A tryptophan near the end of the target chain stands out in this site, which mixes nonpolar side chains with several arginines. The target is a peptide ABC transporter periplasmic peptide-binding protein from Gammaproteobacteria, and the design is a 65-residue minibinder with two helices. Every structure and binding verdict here is computed, with no experiment behind it.

Target sequence: MGIKGFARSIALLSLFSSFSALAGKADDTLVYASDSEPENISPYHNDLREGVILGRLIWDNLVYRNPDNGHYEPMLATSWKQVDDTTIDFQLREGVKFHNGDPFTADDVVFTLNYVVSPDAKVVTVQNVDWIKSAEKLGDYSIRLHLKKPFPPALEYLSNAVPMFPKKYFEQVGIAGFSRKPIGTGPYKVTAIATGEGVKMDKNPDYFKDTPQGQPKIGHINFRVIADAETRLAELMTGGIDWT

Starting binder: MSRAEAERRAAARRLRVAPRLRRRLAREARRAEIGPDSPDYDPDEPQRERWEAFDEYRDMWEVLR

Structure prediction before any mutation:
């Protein structure tokens, strides 16, 4: 390597020193491995632990449960009001985009909540949604949620188990197409799914700013399927994966 | 990456991974042994595991942000 290469190498070493201080972020990628993958990546259509993790990366919920104090904070909803024992109104955040650039509005929330309670949805996570009666649009960024009966943990479920789907895209591609190319509002967006091999995701550069969880900094997440636990441990110890 | 940094990274990974992997393997083994027809079968265990995965997501998010 010539004198120019040496000067570039010194600059690269400085950059690597900075990345080394951020361990796991040095190559701008987090490699997450598990022994299996969801057959359907929709958080309503699988019952896997890794499905929850991937789902939280790709989709957002209406509210956020602060893990430090257990309080519920704004997320896709900016405020809510318990109107009566079976009715909750939500105001929605304006200016949020799905990964394909489509705007997030009340139409998406009403669609999602009415879809997941419909028999046609064939939801696997039935207990997460069976308390929902219906939703109606009150305005472009305002919805009313109807419960079948009083359900004290409603906000907890709306913070974890009931993410919001894009109506327009979902209706265009159906659940099978949606699982192959999922679209959400979340901090990471899927760029590739290879059945049996994994899922590739990139940071969402348009992730909304006022999220209580903050902004993603790692550029890429690669989910890998590695069935053998000893192999996963070896890969972790050698740096082939970062999380399992 | 320096040797010292690689060793610290590997040690940190072992500390983060072992409890979660151990829990997951134990849950899978218990579920497989019990079977759906047993009186000890808990049909809600997969649901609870999915809710507990939120804590794992939170740990991962601290690395991602």
């Amino acid at each position: 390597m010539g004198i120019k290469g040496f000067a570039r190498s010194i600059a690269l070493l400085s950059l690597f020193s900075s990345f080394s201080a951020l361990a796991g972020k040095a190559d701008d990628t987090l490699v997450y491995a598990s022994d299996s993958e969801p057959e359907n990546i929709s958080p309503y259509h699988n019952d896997l632990r890794e499905g929850v993790i991937l789902g939280r990366l790709i989709w957002d919920n209406l509210v956020y449960r602060n893990p430090d104090n257990g309080h519920y904070e704004p997320m896709l909803a900016t405020s809510w009001k318990q109107v009566d024992d079976t009715t909750i109104d939500f105001q929605l955040r304006e200016g949020v985009k799905f990964h394909n650039g489509d705007p997030f509005t009340a139409d998406d929330v009403v669609f999602t909540l009415n879809y997941v309670v419909s028999p046609d949805a064939k939801v696997v996570t039935v207990q997460n949604v069976d308390w929902i009666k219906s939703a109606e649009k009150l305005g472009d960024y305002s919805i009313r949620l109807h419960l079948k009966k009083p359900f004290p943990p409603a906000l907890e479920y709306l913070s974890n188990a009931v993410p919001m789907f894009p109506k327009k895209y979902f209706e265009q591609v159906g659940i099978a197409g949606f699982s192959r190319k999922p679209i959400g509002t979340g901090p990471y967006k899927v760029t590739a799914i290879a059945t049996g091999e994994g899922v590739k995701m990139d940071k969402n550069p348009d992730y909304f700013k006022d999220t209580p969880q903050g902004q993603p900094k790692i550029g890429h997440i690669n989910f890998r399927v590695i069935a053998d636990a000893e192999t996963r441990l070896a890969e972790l110890m050698t740096g082939g994966i970062d999380w399992t | 990456m320096s040797r010292a940094e690689a060793e610290r990274r590997a040690a940190a990974r072992r500390l983060r991974v072992a409890p979660r992997l151990r829990r997951r393997l134990a849950r899978e083994a218990r579920r497989a042994e019990i079977g759906p027809d047993s009186p000890d079968y808990d049909p809600d265990e997969p649901q609870r595991e999915r809710w507990e995965a939120f804590d794992e997501y939170r740990d991962m998010w601290e690395v991602l942000r």

That tryptophan, W243, touches both binder helices. Each mutant is built on the best design so far, called the template.

## R9K/R58I/L64E

Q: Suppose R9K/R58I/L64E were present. Would predicted binding be poorer?

A: Yes, far poorer, with no reliable docking. In the template, binder L64 nestles among target L30, Y188, I218 and I221, binder R58 touches target P67, and binder R9 has no steady partner. Putting a charge in the nonpolar pocket at position 64 is the likeliest cause, though it is not tested alone.

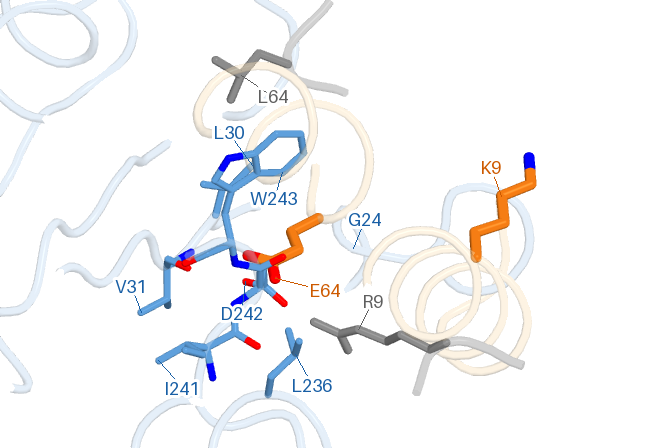
L64E and R9K, overlaid on the earlier pose, with old side chains gray, new ones orange and target residues including L30 and W243 blue. Only one of the repeated predictions is pictured each time, with dashes for its possible hydrogen bonds; a bond that most other predictions lack is treated as absent in the text.

## V17A/R24L/R50T

Q: Does V17A/R24L/R50T make the binder stickier?

A: No, it is predicted to be less sticky. All three side chains shrink. Position 17 loses target T244, position 24 only grazes target R49, and position 50 gives up target D47 and T125. The combined loss of packing may explain the decline.

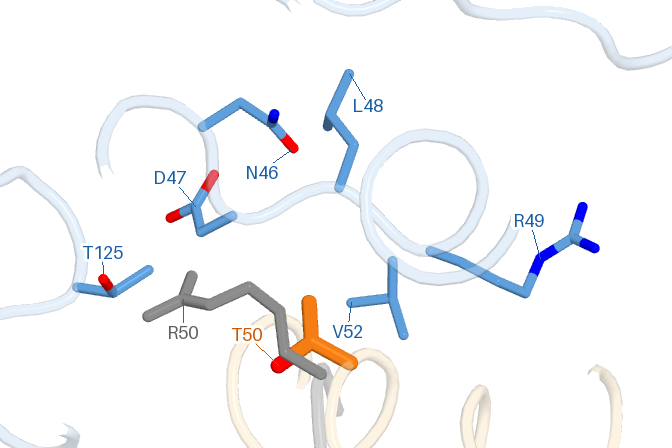
R50T beside target D47, V52 and T125.

## M60L

Q: I need a binder at least as good as the template. Does M60L clear that bar?

A: Yes, it is predicted to match it. Binder M60 touches target Y32, I53 and W243, while leucine keeps W243 and trades the others for L30. Either nonpolar side chain seems to serve, and the template stays.

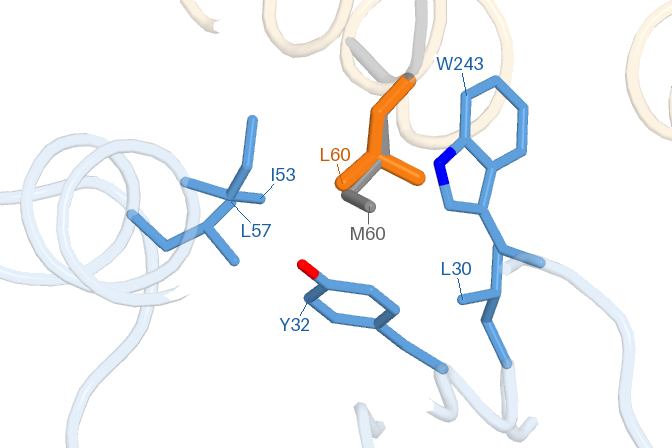
M60L among target L30, Y32, I53 and W243.

## L21F

Q: Rank L21F against the template: which binds more strongly?

A: The mutant is predicted to be stronger. Leucine only brushes target R232, whereas phenylalanine lies against target A229, R232, L233 and T244. The larger ring probably covers surface that leucine cannot reach. L21F joins the template.

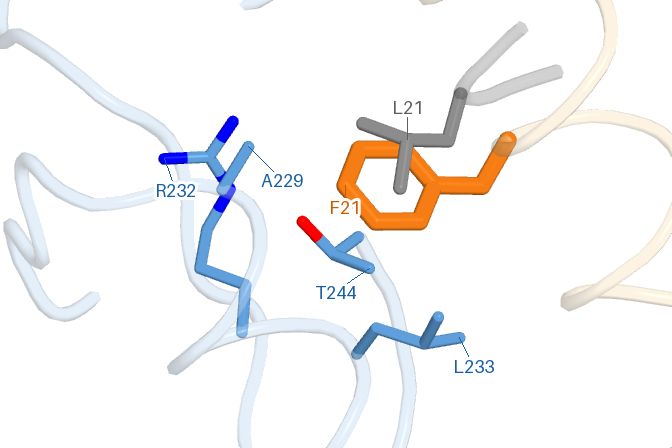
L21F beside target A229, R232, L233 and T244.

## R14I/Y57D/V63M

Q: With R14I/Y57D/V63M, would this be a poorer binder?

A: Yes, far poorer by prediction, and its placement becomes uncertain. Binder Y57 normally rests on target R56 and L57 and hydrogen-bonds to Q213, a span that short, charged aspartate is unlikely to cover. Binder R14 (on target L236 and M237) and V63 (on target L30) also change, so the blame may be shared.

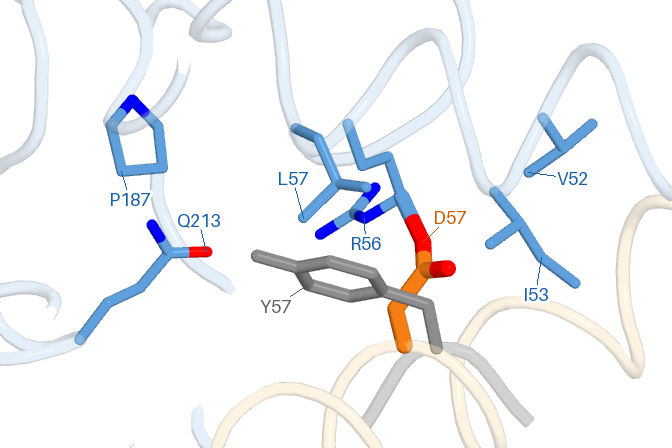
Y57D near target R56, L57 and Q213.

## V17F

Q: Does V17F make the binder stickier?

A: No, less sticky in the model. Valine touches target L236 and W243, but phenylalanine keeps only W243, and binder F21 slips off target A229. The ring may be too bulky one helical turn from F21.

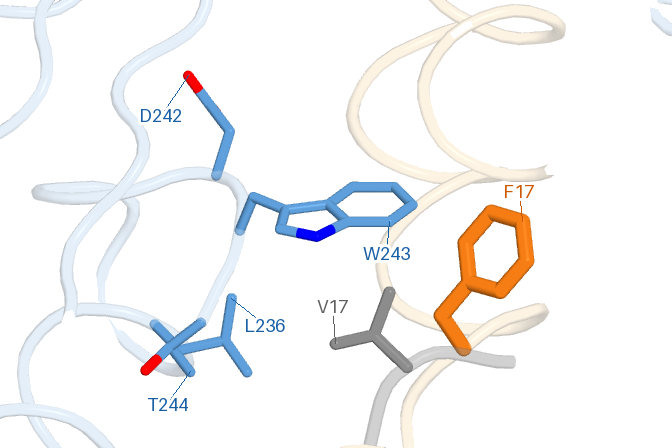
V17F near target L236 and W243.

## F54L/M60L

Q: Does F54L/M60L at least equal the template?

A: Yes, predicted binding is about level. Binder L54 keeps the ring's contacts with target V52, R56 and N160, suggesting that aromaticity is dispensable there. Binder L60 loses target Y32 and I53 but holds L30 and W243. Neither edit is kept.

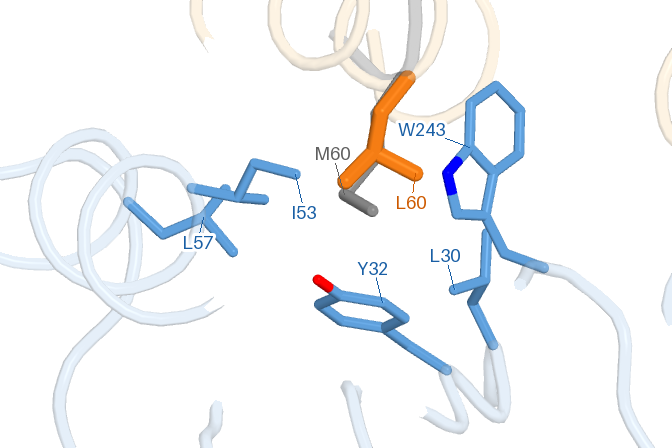
M60L with target L30, Y32, I53 and W243.

## M60F

Q: Which binds more strongly, M60F or the template?

A: Neither; their predictions look equivalent. The ring adds target L57 to methionine's contacts, while binder Y57 swaps its hydrogen bond from target Q213 to the backbone of target R56. Position 60 seems tolerant of different nonpolar shapes, and methionine stays.

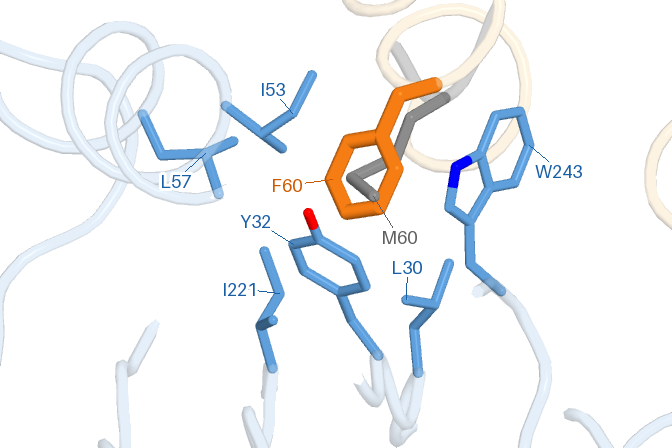
M60F among target Y32, I53, L57 and W243.

## M1K/R3Q/A6K

Q: Suppose the binder carried M1K/R3Q/A6K. Would it be poorer?

A: No, it is predicted to bind about as well. None of the original residues holds a steady contact, and the new K6 merely skims target D27. This end of the binder appears peripheral, and the template is unchanged.

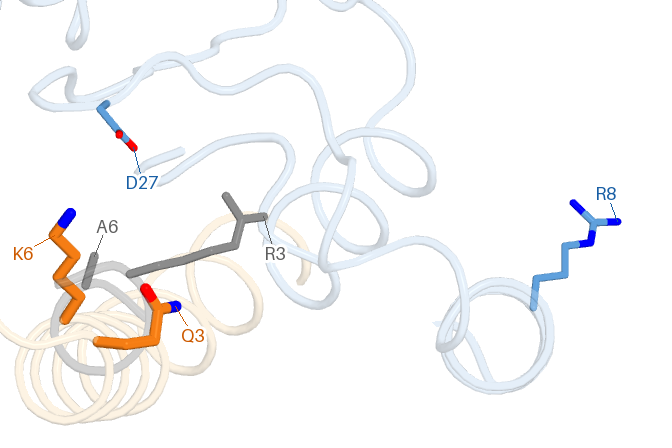
R3Q and A6K with target R8 and D27.

## R24E

Q: Is the binder stickier with R24E?

A: No, it is computed to be less sticky. Binder R24 lies against target R49 despite their shared positive charge. Glutamate could in principle attract R49, yet it hardly makes contact, and binder R20 now sits near that charge. Arginine's reach may be worth more than the charge reversal.

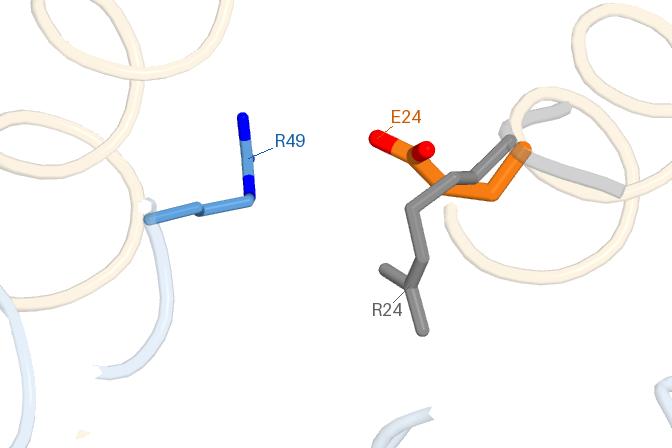
R24E and target R49, with the old binder overlaid on the new pose.

## F21W/R58I

Q: Does F21W/R58I meet the bar set by the template?

A: No, predicted binding falls short. Binder W21 gains target L236 but loses A229 and R232, while binder I58 still touches target P67. New salt bridges from binder R24 to target D35 and E50 do not rescue it. Tryptophan may fit the patch less well, although I58 could contribute.

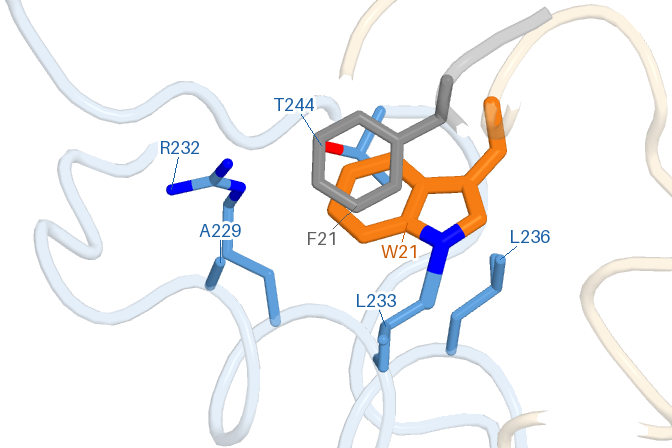
F21W near target A229, R232, L233 and L236.

## R3L/R58G/D59R

Q: Rank R3L/R58G/D59R against the template: which is stronger?

A: The template is predicted to bind more strongly. Position 3 still lacks a steady partner, and glycine at 58 gives up target P67. Binder R59 keeps target W243 but brings positive charge near target R49. Lost packing, repulsion and glycine's tendency to loosen helices are all plausible causes.

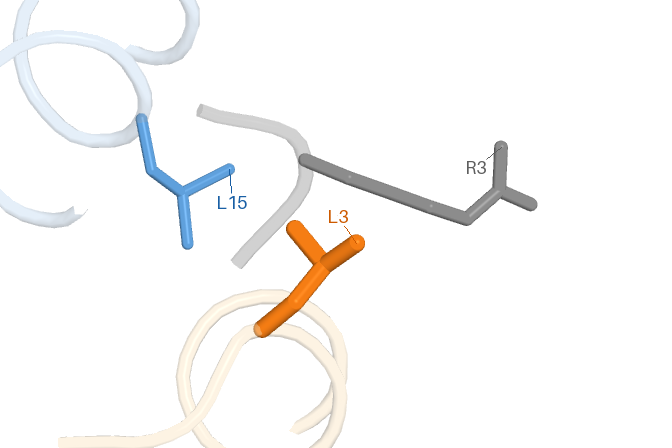
R3L and target L15, with the old binder overlaid on the new pose.

## R13Y/A53V

Q: Would R13Y/A53V make this a poorer binder?

A: Yes, a poorer one by prediction. Tyrosine touches target W243 but forfeits arginine's salt bridge to target D242. Valine adds target I53 to alanine's contacts with R49 and V52. The missing salt bridge is a likely cost, though crowding at position 53 is also possible.

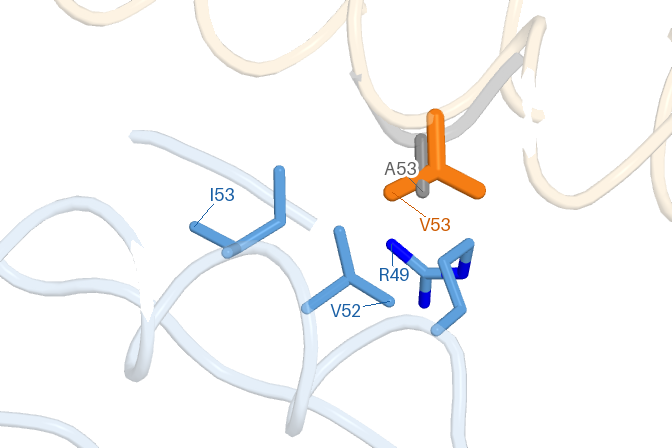
A53V beside target R49, V52 and I53.

## V17I/R58F

Q: Does V17I/R58F make the binder stickier?

A: Yes, it is predicted to be stickier. Binder I17 retains target L236 and W243, while binder F58 reaches target Y64 as well as P67. Binder D55 also gains a salt bridge to target R65. The new contacts cluster around position 58, but the edits are not tested separately. Both enter the template.

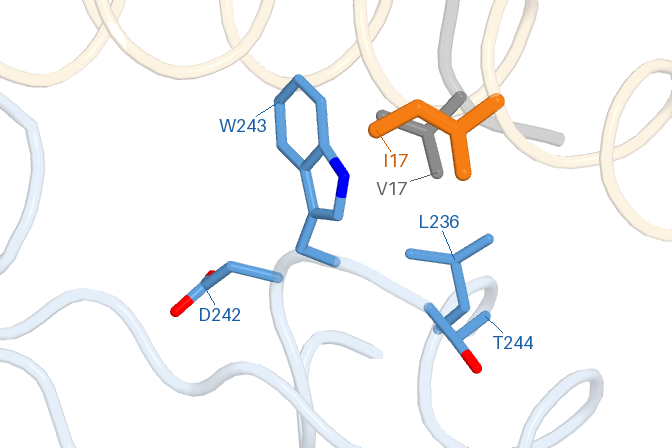
V17I near target L236 and W243.

## R50Y/F54Y/V63A

Q: I need at least the template's performance. Does R50Y/F54Y/V63A deliver?

A: Yes, and it is predicted to surpass it. Binder Y50 keeps target D47 and adds V52 and a hydrogen bond to N128. Binder Y54 preserves phenylalanine's packing, and its backbone hydrogen-bonds to target R56. Binder A63 largely withdraws from target L30. Tyrosine plausibly suits the partly polar surface around positions 50 and 54, though credit belongs to the set. All three edits carry forward.

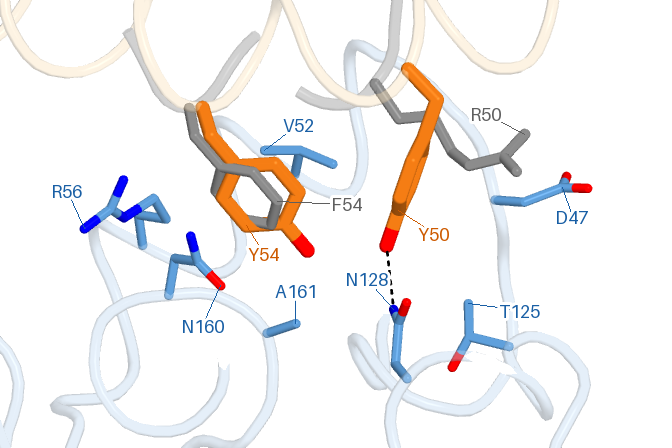
F54Y and R50Y among target D47, V52, R56 and N128.

## D55E/D59E/A63V

Q: Which binds more strongly, D55E/D59E/A63V or the template?

A: Neither; they look equivalent in the model. Binder E55 keeps the salt bridge to target R65 but approaches negatively charged target E156. Binder E59 stays on target W243, and valine restores packing against target L30. Any gains and costs seem to cancel, so the template stands.

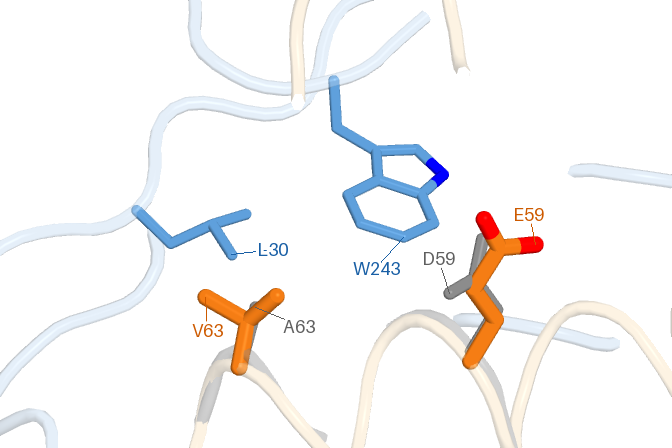
A63V and D59E beside target L30 and W243.

## What the target wants

The best design carries V17I/L21F/R50Y/F54Y/R58F/V63A. It is predicted to bind far better than the starting binder, with a confidently modelled interface.

Final binder: MSRAEAERRAAARRLRIAPRFRRRLAREARRAEIGPDSPDYDPDEPQREYWEAYDEYFDMWEALR

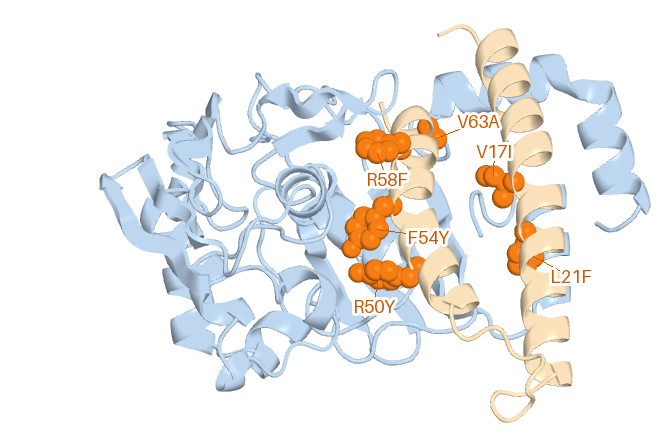
The final complex, with the target pale blue, the binder pale orange and side chains that differ from the start as orange spheres.

On the binder's first helix, the predictions favor phenylalanine at 21, against target A229, R232, L233 and T244, the only gain traced to a single edit. They also favor a medium, branched side chain at 17, arginine at 24, and probably arginine at 13 to pair with target D242.

On the second helix, they favor aromatic residues at 50, 54 and 58, though these arrive in combinations and leucine seems tolerable at 54. Binder Y57 and L64 appear worth preserving, and position 60 accepts methionine, leucine or phenylalanine. Binder W51, E56 and W61 also carry the modelled interface, but no mutant tests them.

The predictions argue against phenylalanine at 17 and glutamate at 24. With less certainty, because the edits come in groups, they discourage acids at 57 and 64, tryptophan at 21, glycine at 58, and added positive charge beside target R49.